Biochemist: How does an antibody grip a surface where greasy side chains lie among charged ones, across a helix and the loops beside it? That is the problem posed by this site on the 4Fe-4S cluster-binding subunit of a Bacillota molybdopterin oxidoreductase.

The target sequence is: MNKIIKKCKVCPIGCELIIFENKSTPSGYTVEGNSCGKGIEFGIKEITEPSRILTGRVLLRNGTIKHLPVKTTGVIPKDKVDEVMKIFNTVEVTGPIKRGDIVIKNILGLGVDVIAARKA

The starting Fv is: VH: QVQLVQSGAEVKKPGSSVKVSCKASGYTFDNYEIHWVRQAPGQGLEWIGVILPLVDHKAYNQKFKGRATITADKSTSTAYMELSSLRSEDTAVYYCAREDLVVAYHPDGLDVWGQGTLVTVSS VL: QIQLTQSPSSLSASVGDRVTITCSASSSSDDLYWYQQKPGKAPKAWIYKTSKLFSGVPSRFSGSGSGTDYTLTISSLQPEDFATYYCQQDYGTSLTFGGGTKVEIK

Structural biologist: Every structure and binding effect here is computed rather than measured. Numbering runs sequentially along each chain. Initially, VH L52, L54 and V55 in CDR-H2 cover the target helix around I87, CDR-H3 follows the adjoining loop, and VL meets target K105, N106 and G109.

Biochemist: What happens to affinity with VL G92S?

Structural biologist: Predicted affinity holds steady, so the starting design remains the incumbent. This CDR-L3 residue hydrogen-bonds to target N106 through its backbone, which serine supplies just as glycine does.

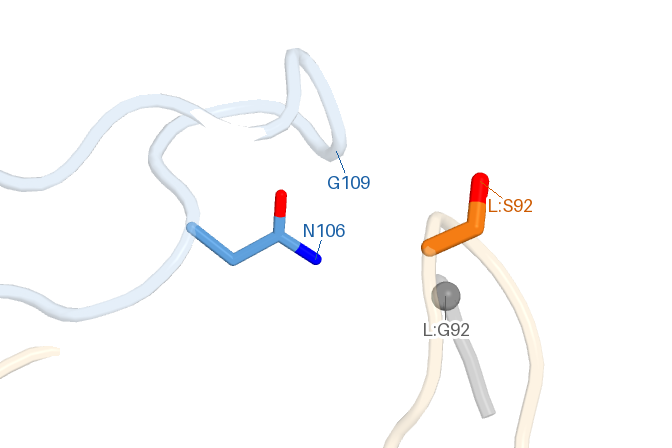
VL G92S beside target N106 and G109, with the old side chain gray, the new one orange and target residues blue. Throughout, dashed lines are the polar contacts of just the one model drawn; some don't hold up in repeat predictions, and the text doesn't count them.

Biochemist: Up, down or flat: binding after VH L101D?

Structural biologist: Sharply down in the prediction. The CDR-H3 leucine grazes a largely hydrophobic patch including target I87, V91 and I104. Aspartate yields no reliable pose, so I can only infer that a charge is costly to shield from water there. Leucine stays.

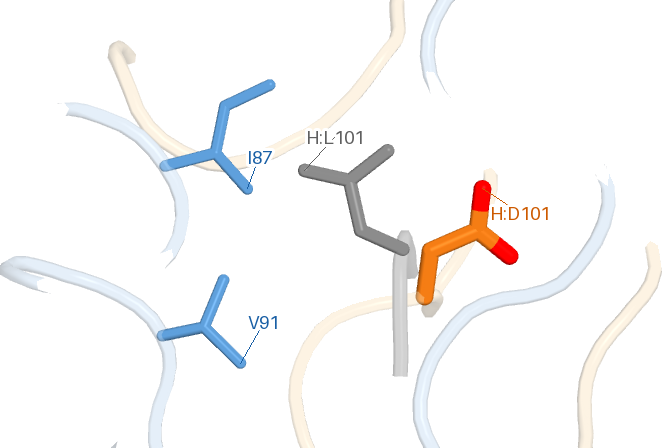
VH L101D overlaid on the earlier design's pose, near target I87 and V91.

Biochemist: Does VH A104L/VL G92K outperform the incumbent?

Structural biologist: It is predicted to, and becomes the incumbent. The CDR-H3 alanine hardly reaches the target, whereas leucine rests against target I97, D101 and V103. VL K92 keeps the backbone bond. Some neighbouring contacts go, including the hydrogen bond from VH Y105 to target D101. Fuller hydrophobic packing plausibly outweighs that, though neither mutation is tested alone.

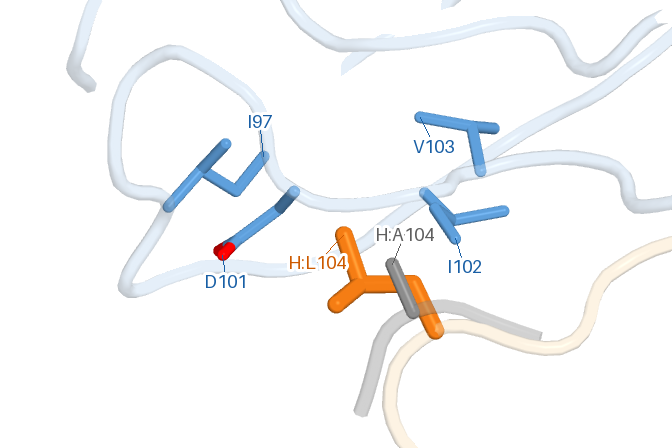
VH A104L with target I97, D101, I102 and V103.

Biochemist: Should VH V103F/L104W count as a gain-of-binding variant?

Structural biologist: No, it loses a great deal of predicted binding and is dropped. VH V103 pairs backbones with target V103 and lies against target I102 and K105, while VH L104 covers the patch next door. The aromatic pair cannot be placed with confidence. Crowding seems likely, but either ring could be responsible.

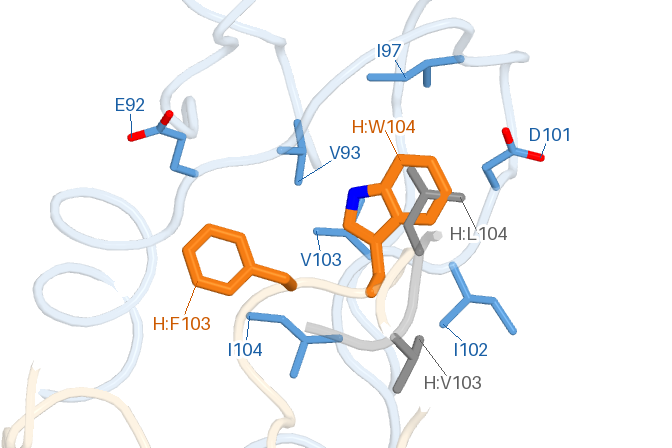
VH V103F/L104W overlaid on the earlier design's pose, around target V93, I97 and D101 to I104.

Biochemist: With VH Y105I/VL D31E, would the binder hold on more firmly?

Structural biologist: No, less firmly in the model, so neither is kept. Tyrosine sits against target P96 and hydrogen-bonds to its backbone; isoleucine, with no polar group, contacts target G95 instead. In CDR-L1, the longer glutamate lacks aspartate's salt bridge to target K105 despite the same charge. Either loss could matter.

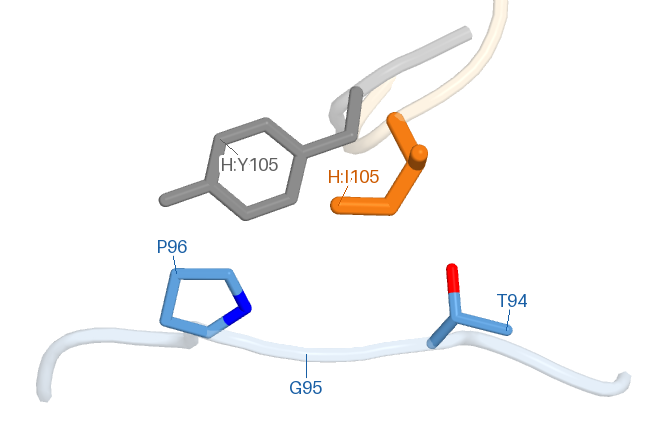
VH Y105I near target T94, G95 and P96, with the old binder overlaid on the new pose.

Biochemist: Does VH Y105H make the binder less sticky?

Structural biologist: No, it is predicted to be stickier, and takes over as incumbent. Histidine preserves both the packing on target P96 and the bond to its backbone. A smaller polar ring may suit this loop, but the unchanged contacts don't explain the gain.

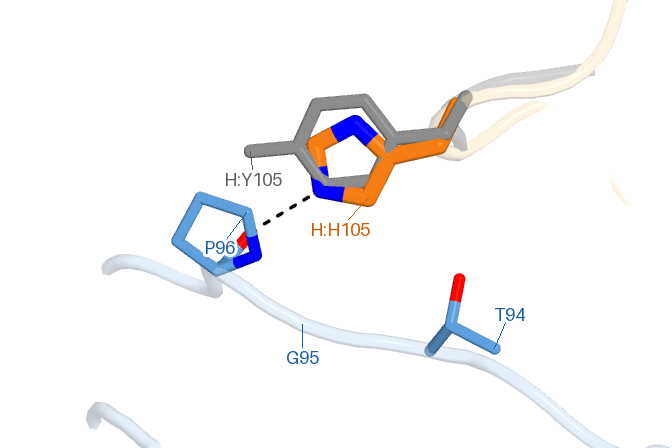
VH Y105H with target T94, G95 and P96.

Biochemist: How does affinity respond to VH V103A?

Structural biologist: Computed affinity falls, so valine stays. Alanine retains the backbone pairing and contact with target I102, but no longer reaches target K105. Although neighbours gain some packing, VH H105 lets go of target P96 and VL D31 loses its salt bridge. Valine's branches may help seat the whole loop.

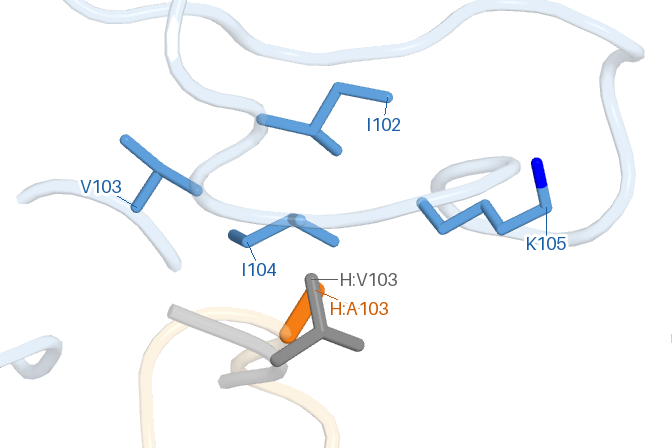
VH V103A alongside target I102, V103, I104 and K105.

Biochemist: Is binding up, down or flat after VH E33Y?

Structural biologist: Up, by prediction, and the mutation is carried forward. The CDR-H1 glutamate has no lasting partner on the target, while tyrosine hydrogen-bonds to the backbone of target L108, probably helped by its reach and hydroxyl group. A salt bridge also appears between VL D90 and target K105.

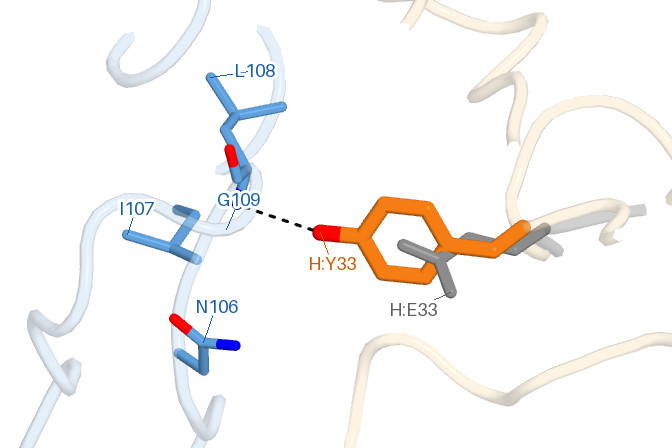
VH E33Y with target N106, I107, L108 and G109.

Biochemist: Is it fair to say VH L101I/H105N beats the incumbent?

Structural biologist: No, modelled performance is on par, and the incumbent stands. Isoleucine keeps leucine's contact with target V91 but gives up target I87. Asparagine loses the ring's packing but bonds to the backbone of target T94 as well as P96. These changes may be minor or may cancel.

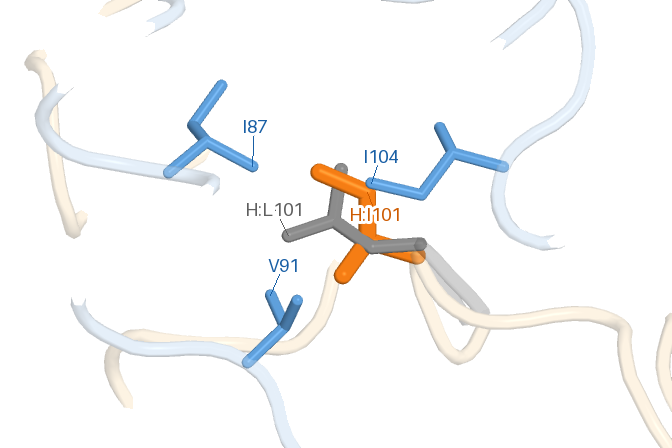
VH L101I with target I87, V91 and I104.

Biochemist: Does VH V55A/L101I gain binding?

Structural biologist: No, predicted binding drops steeply, and the pair is discarded. Valine spans target E83, K86 and I87; alanine reaches only E83. VH positions 52 and 101 also lose target I87, and VH Y33 loses its hydrogen bond. Since VH L101I is tolerated in the previous pairing, I suspect the alanine leaves the helix poorly covered, but the two may act together.

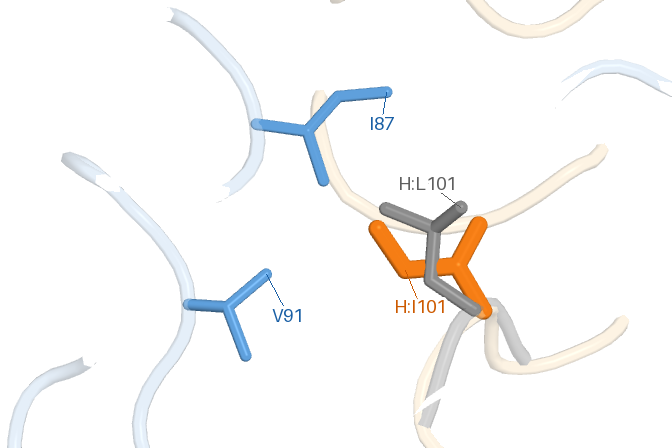
VH L101I beside target I87 and V91.

Biochemist: Would VH L54W/V55N give a firmer hold?

Structural biologist: No, a far weaker one is predicted, so both original residues stay. VH L54 lies against target I87 and T90, with VH V55 beside it on the helix. No dependable pose emerges for the variant. Tryptophan's bulk, asparagine's polarity or both might spoil that hydrophobic fit.

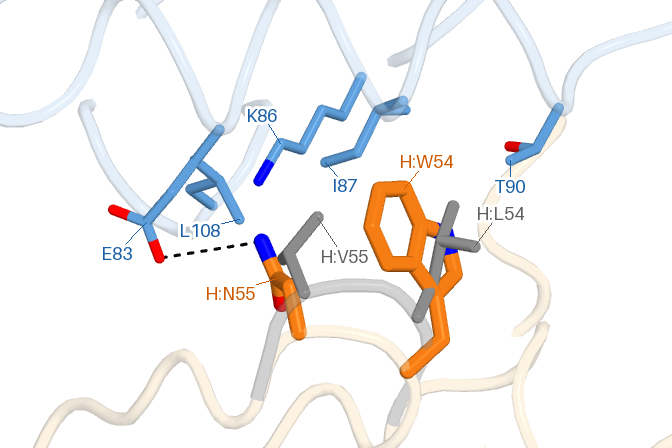
VH L54W/V55N overlaid on the earlier design's pose, with target E83, K86, I87, T90 and L108.

Biochemist: With VL Y33D/K92T, does the binder become less sticky?

Structural biologist: No, about equally sticky in the model, leaving the incumbent in place. The CDR-L1 tyrosine only brushes target K105, and aspartate finds no stable partner. Threonine keeps the backbone bond to target N106, as glycine, serine and lysine do. The VL D90 salt bridge disappears without evident net cost.

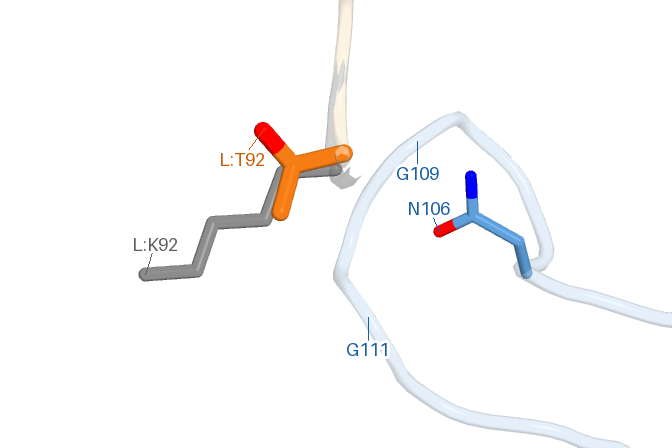
VL K92T with target N106, G109 and G111.

Biochemist: What does VH V55I do to affinity?

Structural biologist: Predicted affinity falls, and valine is retained. Isoleucine keeps the helix contacts and adds target L108. The VL D90 salt bridge goes, but it also goes in the neutral variant just discussed, so the contacts offer no clear explanation. Perhaps the extra carbon strains a snug fit.

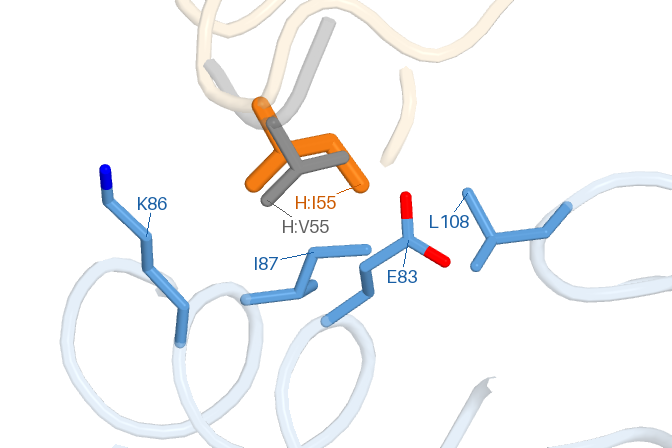
VH V55I with target E83, K86, I87 and L108.

Biochemist: Up, down or flat with VH E99R/VL T93S?

Structural biologist: Predicted binding is up, making this the incumbent. Neither glutamate nor arginine at that CDR-H3 position holds a target contact. In CDR-L3, threonine packs and pairs backbones with target G109, whereas serine merely skims target L108 and G109. Target K105 gains a salt bridge to VL D30 and loses the one to VL D90. An indirect effect on charge balance or loop shape is possible, but neither mutation can be singled out.

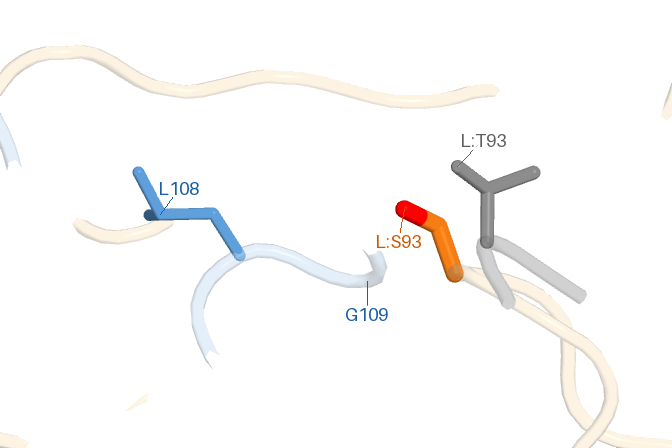
VL T93S near target L108 and G109.

Biochemist: Which design is best overall?

Structural biologist: That incumbent, carrying VH E33Y/E99R/A104L/Y105H and VL G92K/T93S. It is predicted to bind far better than the start, with a confidently modelled interface.

Its sequence is: VH: QVQLVQSGAEVKKPGSSVKVSCKASGYTFDNYYIHWVRQAPGQGLEWIGVILPLVDHKAYNQKFKGRATITADKSTSTAYMELSSLRSEDTAVYYCARRDLVVLHHPDGLDVWGQGTLVTVSS VL: QIQLTQSPSSLSASVGDRVTITCSASSSSDDLYWYQQKPGKAPKAWIYKTSKLFSGVPSRFSGSGSGTDYTLTISSLQPEDFATYYCQQDYKSSLTFGGGTKVEIK

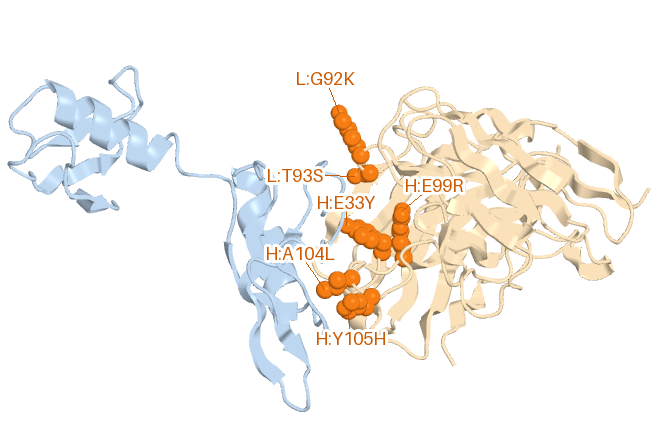
The final complex, with the target pale blue, the binder pale orange and side chains that differ from the start as orange spheres.

Biochemist: So what does this target want from a binder?

Structural biologist: The predictions favor a closely sized aliphatic core. VH L52, L54 and V55 cover the helix, with valine preferred even to isoleucine at 55. VH V102, V103 and L104 follow the hydrophobic loop, with valine preferred to alanine at 103.

Around that core, they favor polar rings that bond to the target's backbone: VH Y33 and H57 at target L108, and VH H105 at target P96. VL D30 and D31 supply short acidic partners for target K105, while VL 92 bonds through its backbone and accepts varied side chains.

They argue against aspartate at VH 101 and against the combinations VH V103F/L104W, VH L54W/V55N, VH V55A/L101I and VH Y105I/VL D31E, which alter the size or polarity of the core or give up polar bonds at its rim.